Editing a nanobody against a nitroreductase TM1586 domain-containing protein

The target is a nitroreductase TM1586 domain-containing protein from Lachnospiraceae, or possibly one domain of it: MVFSKKIYLSPDIKKDYRKYMRSLKMNKSGFLLYLVVFLEGENSLSLVHNSIFLNNYRKSDALIVGLALGKKAGINLIGNIVEDTYKKRNDFEYYSFFKSEEA

The starting nanobody, numbered sequentially like the target, is: QVQLQESGGGLVQAGGSLRLSCTTSGLTFSLYILSWFRQAPGEEREFVGAIFSSGSFTDYADSVKGRFTISRDNAKNTFYLQMNSLKTEDTAVYYCAASLPTRGRPRTGNDYWGQGTQVTVSS

Here is the predicted structure of the unmutated complex.
């Protein structure tokens, strides 16, 4: 499982980042943990519950770009990614946004 | 089934104001970037402005900055274009549009369009 260097975190995740990262590495589910993932083959952002991610995306070209507690917080992270991508790039090309070096 | 419907177009004198509305149905409104475009006869459709899902970030074409304001009301699934200090060159058919931004795309892509409303600014 691959994490972006530019990963977006909801406030509750920021407070306990090590806890949630450990849970993911151990393939544990049972939190309200949602992942924002970039799917390179589809050129898209998706919001996925951690249990669905572990079952369906574990070997895919998915890049984890966000962690959120709850679906609403995950949707807010997508909004932030969209705004930041547009502000920096004047487009919605998320691959370039997450793979580019800081300017 | 997604639908966008503009309203509020009409005839107005130069220097006047007009407010357009775009009512949406069949989409999860809070996820979409909501935009206004316009097209004068014989010209290409041009970007007027957009409001992003947060409601606090907006972007405008240079030709309308300071005169036009976009707002959204998520509870009513409606967004607005307030047009002030109107000029005859603002005469056009105005279209609302919506884009689900989760797919990577160039700036100009939109998923859904309204049918348009005529705005005519007389001198």
């Amino acid at each position: 499982m691959v994490f972006s260097k530019k990963i977006y975190l909801s406030p509750d995740i920021k407070k306990d980042y090590r806890k949630y990262m450990r849970s993911l590495k151990m393939n544990k589910s049972g939190f309200l943990l949602y992942l924002v993932v970039f799917l390179e083959g589809e050129n898209s952002l998706s919001l996925v519950h951690n249990s669905i991610f572990l079952n369906n995306y574990r070997k895919s070209d998915a890049l984890i770009v966000g962690l959120a507690l709850g679906k609403k917080a995950g949707i807010n992270l997508i909004g932030n990614i969209v705004e930041d991508t547009y502000k920096k790039r004047n487009d919605f090309e998320y691959y370039s946004f997450f793979k580019s070096e800081e300017a | 089934q997604v639908q966008l419907q503009e309203s509020g177009g009409g005839l107005v004198q130069a220097g006047g104001s007009l407010r357009l509305s775009c009512t949406t149905s069949g989409l999860t409104f809070s996820l979409y970037i909501l935009s206004w475009f316009r097209q004068a006869p014989g010209e290409e459709r041009e970007f007027v402005g957009a409001i992003f899902s947060s409601g606090s970030f907006t972007d405008y074409a240079d030709s309308v900055k300071g005169r036009f304001t976009i707002s959204r009301d998520n509870a009513k699934n409606t967004f607005y274009l307030q047009m002030n200090s109107l000029k005859t060159e603002d005469t056009a058919v105005y279209y609302c549009a919506a884009s689900l931004p989760t797919r990577g795309r160039p700036r100009t892509g939109n998923d859904y369009w309204g049918q348009g409303t005529q705005v005519t600014v007389s001198s």

All structures and outcomes here are computed predictions about the interface, not measurements.

1. What does F52R do in the binder's CDR2? Result: the variant is expected to be a much weaker binder. Phe52 rests against the target's Val82, Glu83, Tyr86 and Phe92, whereas with arginine no reliable pose emerges. This largely hydrophobic patch probably suits an aromatic ring better than a buried charge.

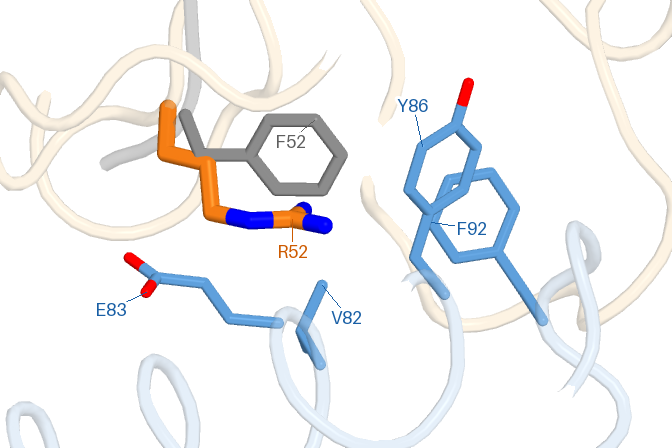
F52R laid onto the earlier pose near target Val82, Glu83, Tyr86 and Phe92, with the old side chain gray, the new one orange and target residues blue. The close-ups each come from a single predicted structure, whose polar contacts are dashed; the description keeps to bonds found in a majority of the models.

2. How do S53T in CDR2 and R107K in CDR3 fare together? Result: a stronger binder is expected, and both edits enter the baseline, the best design so far. Lys107 keeps arginine's packing against target Tyr86 and Asn90 and adds hydrogen bonds to both. Binder Ser53 grazed target Gly79, Thr53 has no lasting contact, and binder Leu31 leaves target Ile75. The new bonds may help, but neither edit is tested alone.

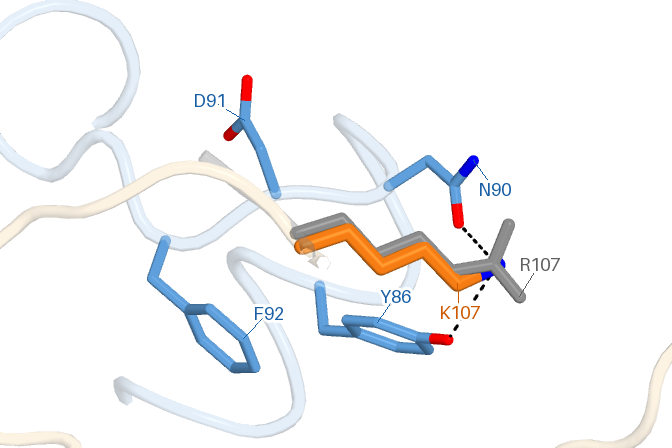
R107K beside target Tyr86, Asn90, Asp91 and Phe92.

3. What follows from F57I and D59Y in CDR2? Result: this pair is expected to bind much more weakly. Ile57 keeps target Tyr86 and Lys87 but loses Glu83. Tyr59 lies against target Tyr86 and Phe92, without aspartate's hydrogen bond to Tyr86. The pose moves, and despite new contacts elsewhere, binder Ile33 and Pro101 lose their partners.

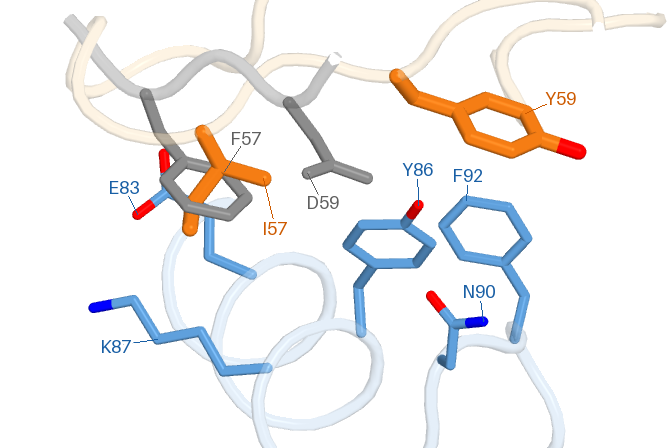
F57I and D59Y among target Glu83, Tyr86, Lys87 and Phe92.

4. What about I33A in CDR1? Result: the design is expected to be a far weaker binder. Ile33 leans on target Phe92, while alanine makes no steady contact. Its lone methyl group probably leaves a gap beside the ring.

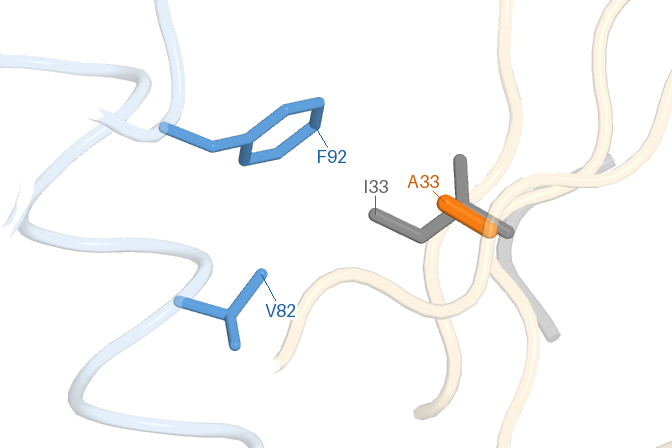
I33A near target Val82 and Phe92.

5. How does T102S affect CDR3? Result: the expectation is a weaker binder. Serine keeps the backbone hydrogen bond with target Leu45, but packs against Ile78 instead of Leu45. Binder Leu31 also regains target Ile75. Threonine's extra methyl group seems useful against the leucine.

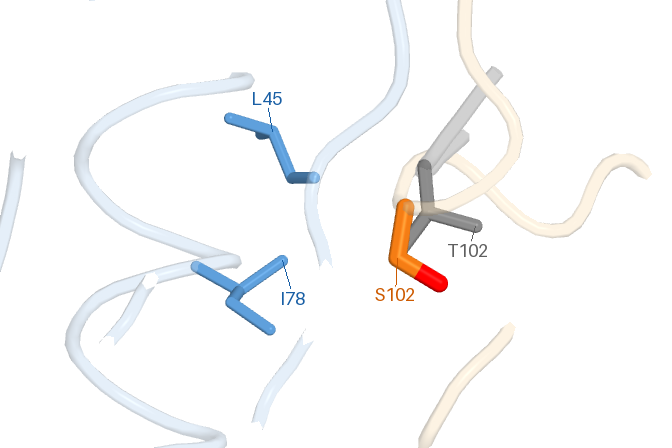
T102S beside target Leu45 and Ile78.

6. What happens with F52I and T102D? Result: the variant is expected to bind far more weakly than the baseline. No dependable pose is found. Isoleucine removes the ring from the target's Val82 and Phe92 patch, and aspartate brings charge toward target Leu45. Either could be responsible.

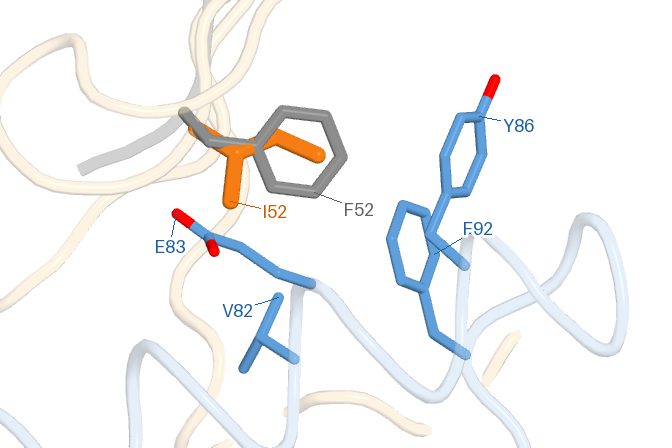
F52I with target Val82, Glu83, Tyr86 and Phe92.

7. What does R105V do in CDR3? Result: it is expected to make a weaker binder. Valine still touches target Phe92 but lacks arginine's backbone hydrogen bond to it. The pose shifts, adding contacts for binder Leu31 and Ser54 but breaking the bonds from binder Pro101 to target Tyr94 and from binder Thr102 to target Leu45. Branched valine may alter the loop's shape.

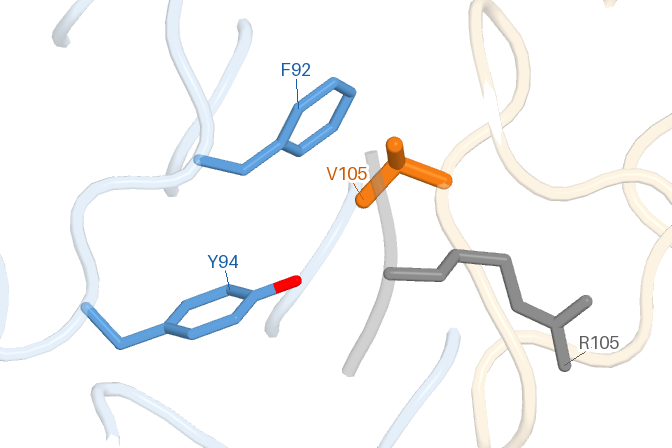
R105V near target Phe92 and Tyr94, with the old binder laid onto the new pose.

8. And F52I paired with T102W? Result: a much weaker binder is expected. The model cannot settle on a pose. Tryptophan may be too bulky where threonine met target Leu45, but F52I is also present, so the cause stays open.

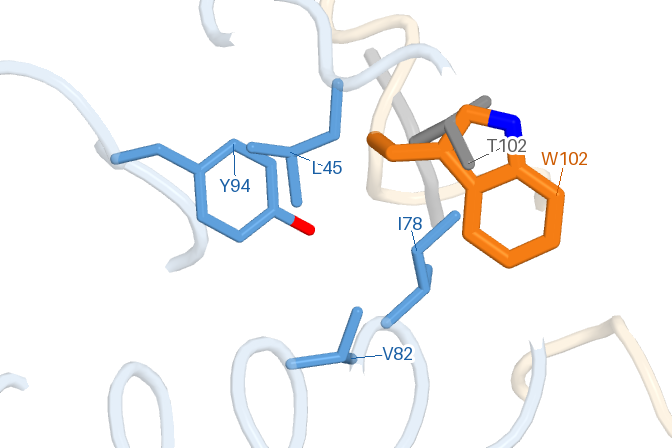
T102W among target Leu45, Ile78, Val82 and Tyr94.

9. How do I33T and S54Y fare? Result: together they are expected to give a far weaker binder. Thr33, smaller and more polar than isoleucine, loses target Phe92. Tyr54 trades serine's hydrogen bond to target Glu83 for packing on Gly79, and binder Phe52 also loses Glu83. Both edits plausibly cost something.

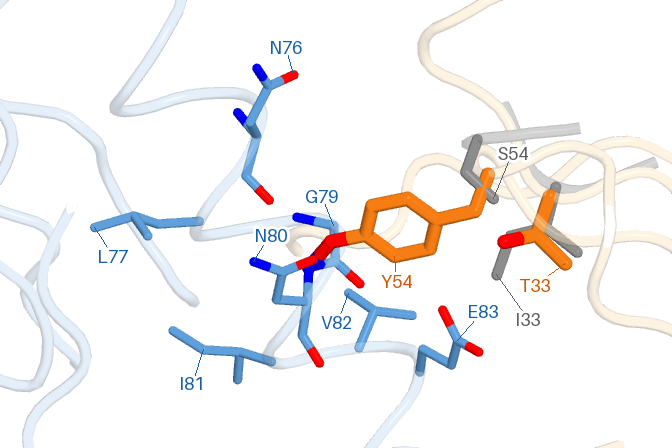
S54Y and I33T near target Gly79, Val82 and Glu83.

10. What comes of R103K and R105Q in CDR3? Result: this design is expected to bind more weakly. Arg103 only brushed the target, and lysine has no consistent contact. Gln105 packs on target Phe92 without the backbone bond, and binder Lys107 stops packing on target Tyr86. Binder Leu31 and Ser54 gain contacts, so the net cause is unclear.

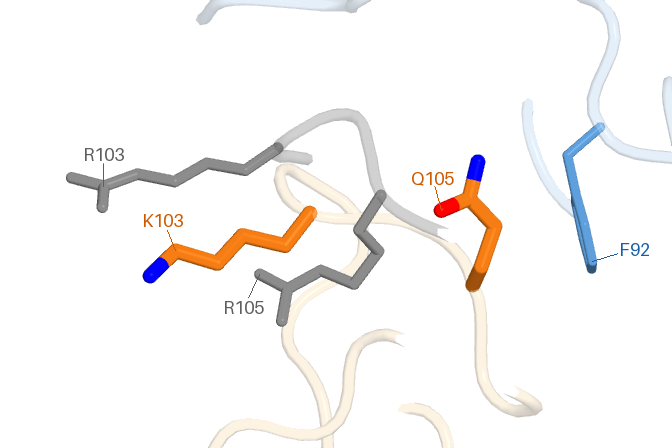
R105Q and R103K near target Phe92, with the old binder laid onto the new pose.

11. What about F57Y with R105N? Result: the pair is expected to yield a weaker binder. Tyr57 covers target Glu83, Tyr86 and Lys87 as phenylalanine did. Asn105 touches target Phe92 but drops the backbone bond, and binder Lys107 loses its hydrogen bond to target Asn90. The contacts change mostly in CDR3, though that does not clear F57Y.

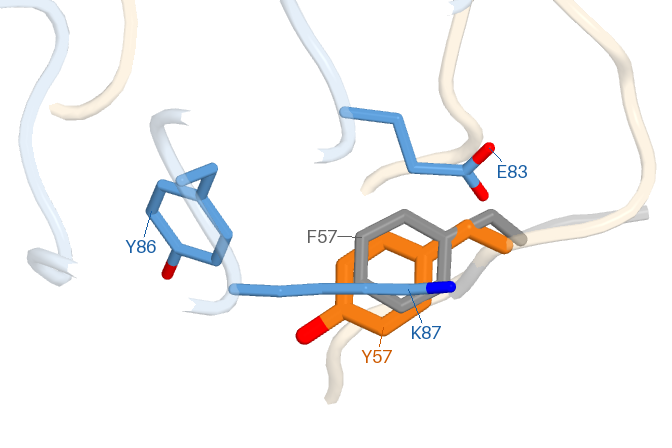
F57Y against target Glu83, Tyr86 and Lys87.

12. How does CDR3 respond to G104S and K107R? Result: weaker binding is expected. Gly104 forms a backbone hydrogen bond with target Asn43, whereas serine rests on Phe92 instead. Arg107 retains only the hydrogen bond to target Tyr86. Glycine may allow a backbone turn that reaches the target's strand, but the edits cannot be separated.

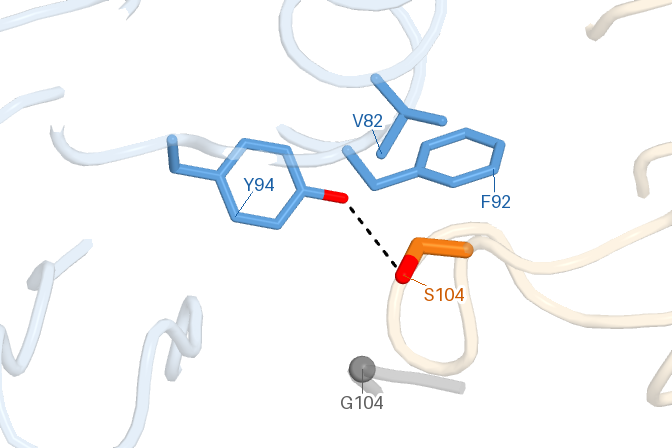
G104S near target Val82, Phe92 and Tyr94, with the old binder laid onto the new pose.

13. What do G104F and K107W do at those positions? Result: the variant is expected to be a weaker binder. Both rings settle on target Phe92, giving up the bonds to Asn43, Tyr86 and Asn90. The binder shifts, its Ile33 leaves Phe92, and its bonds to target Leu45 and Tyr94 break. The added bulk appears to displace existing contacts.

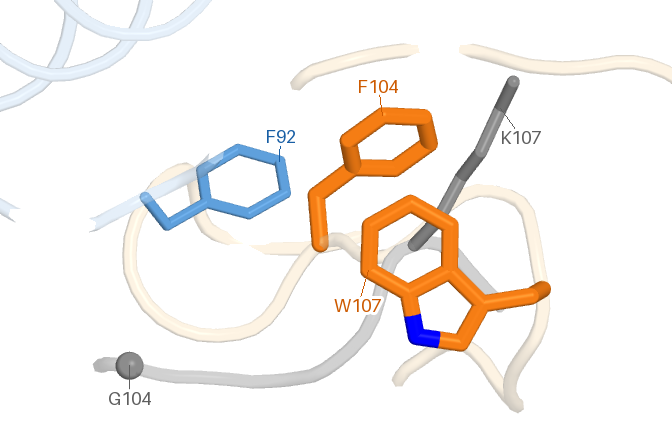
K107W and G104F around target Phe92, with the old binder laid onto the new pose.

14. What if D59F accompanies R105V? Result: a far weaker binder is expected. No trustworthy pose remains. R105V alone was less damaging, which suggests that D59F adds to the loss, perhaps because phenylalanine cannot make aspartate's hydrogen bond to target Tyr86.

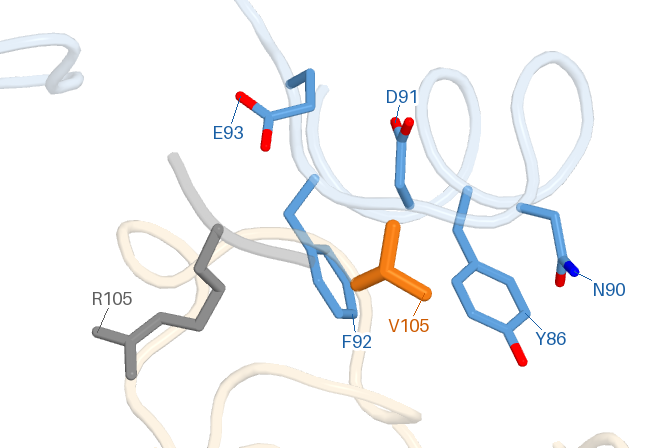
R105V laid onto the earlier pose near target Tyr86, Asn90, Phe92 and Glu93.

15. How do S99R and P101S fare in CDR3? Result: this design is expected to be a stronger binder, and both edits join the baseline. Ser99 had no stable contact, but arginine reaches target Phe92, while binder Arg105 stops packing there. Ser101 keeps proline's contact with target Val82 and backbone bond to Tyr94, and binder Thr102 gains target Ile78. Arginine's reach, a more flexible loop or both may contribute.

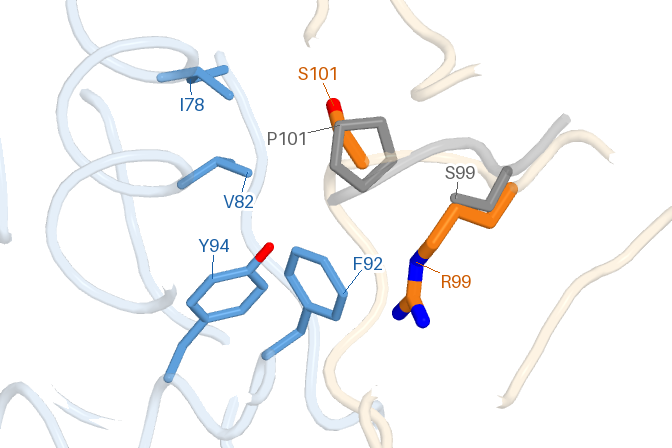
P101S and S99R with target Ile78, Val82, Phe92 and Tyr94.

16. What follows from I33Y and T102D? Result: the variant is expected to bind much more weakly. It has no convincing pose. Tyrosine may crowd target Phe92 where isoleucine fitted, and aspartate puts charge beside the target's hydrophobic Leu45 and Ile78. Their shares are unknown.

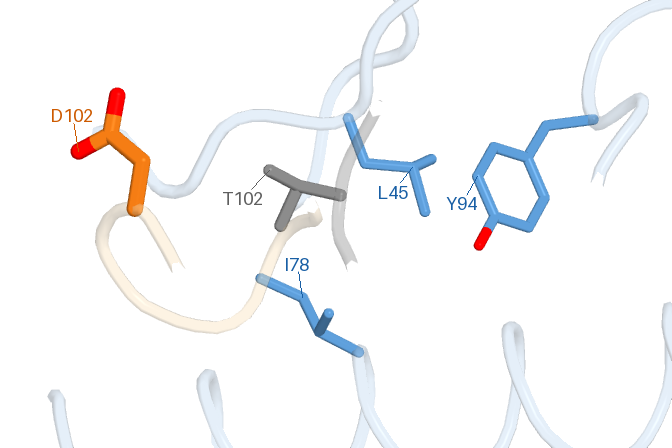
T102D laid onto the earlier pose near target Leu45, Ile78 and Tyr94.

17. What does R103K do alone? Result: it is expected to bind about as well as the baseline, and is not kept. Both side chains only skim target Asn43, Ser44, Phe92 and Tyr94. This hints that R105Q mattered more in trial 10, although the baseline has since changed.

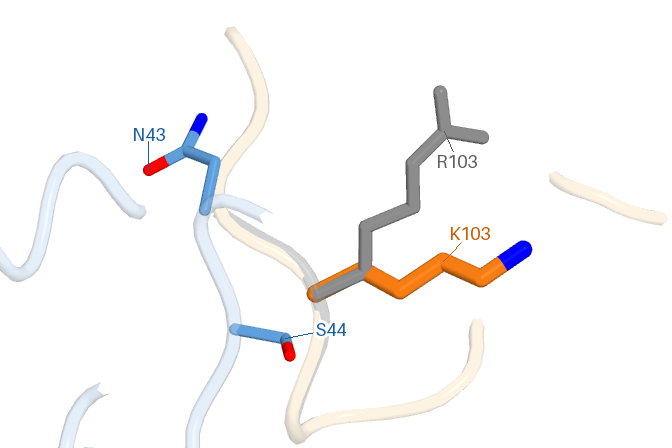
R103K near target Asn43 and Ser44.

18. How does R105D fare? Result: a stronger binder is expected, and the edit is kept. Aspartate loses the backbone bond with target Phe92 and only grazes Asn43, Phe92 and Glu93. Binder Pro106 gains target Glu93, while binder Lys107 loses Asn90 and its packing on Tyr86. The contacts do not explain the gain, and the lost backbone bond alone cannot explain the earlier outcomes at position 105.

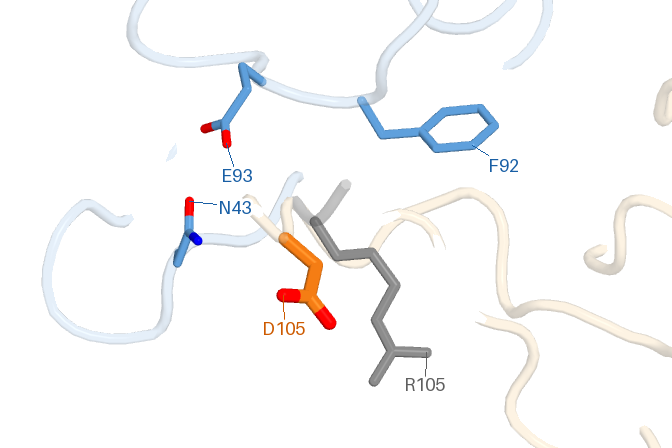
R105D near target Asn43, Phe92 and Glu93.

The best design carries S53T, S99R, P101S, R105D and R107K. It has a confidently modelled interface and is expected to be a much stronger binder than the start: QVQLQESGGGLVQAGGSLRLSCTTSGLTFSLYILSWFRQAPGEEREFVGAIFTSGSFTDYADSVKGRFTISRDNAKNTFYLQMNSLKTEDTAVYYCAARLSTRGDPKTGNDYWGQGTQVTVSS

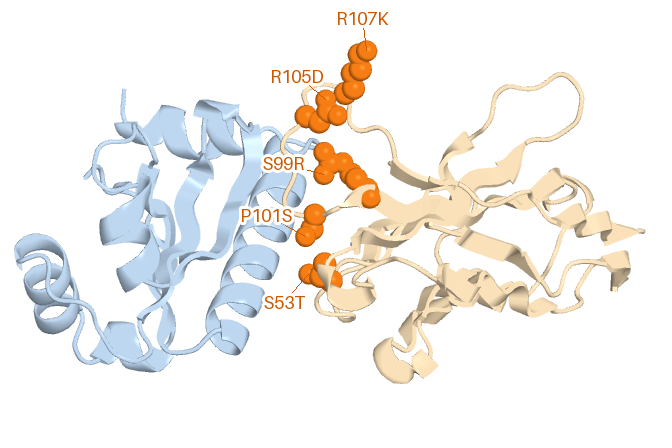
The final complex, with the target pale blue, the binder pale orange and side chains that differ from the start as orange spheres.

The predictions favor a binder that covers the target's Val82, Tyr86 and Phe92 with well-fitted hydrophobic groups, namely an aromatic ring at binder position 52 and a medium aliphatic side chain at 33. Along the target's helix, they favor keeping binder Phe57 over Glu83, Tyr86 and Lys87, with small hydrogen-bonding partners for Glu83 (binder Ser54) and Tyr86 (binder Asp59), though these three were changed only alongside other edits.

In CDR3, they favor backbone bonds to target Tyr94, Leu45 and Asn43, made by binder Ser101, Thr102 and Gly104, with threonine's methyl group retained and binder Arg99 reaching target Phe92. Aspartate is favored at binder position 105, at least in the final loop, while 103 accepts arginine or lysine. The predictions argue against arginine at 52 and a shortened side chain at 33 or 102. Less directly, they discourage charge at 102 and large rings at 33, 54, 59, 102, 104 or 107.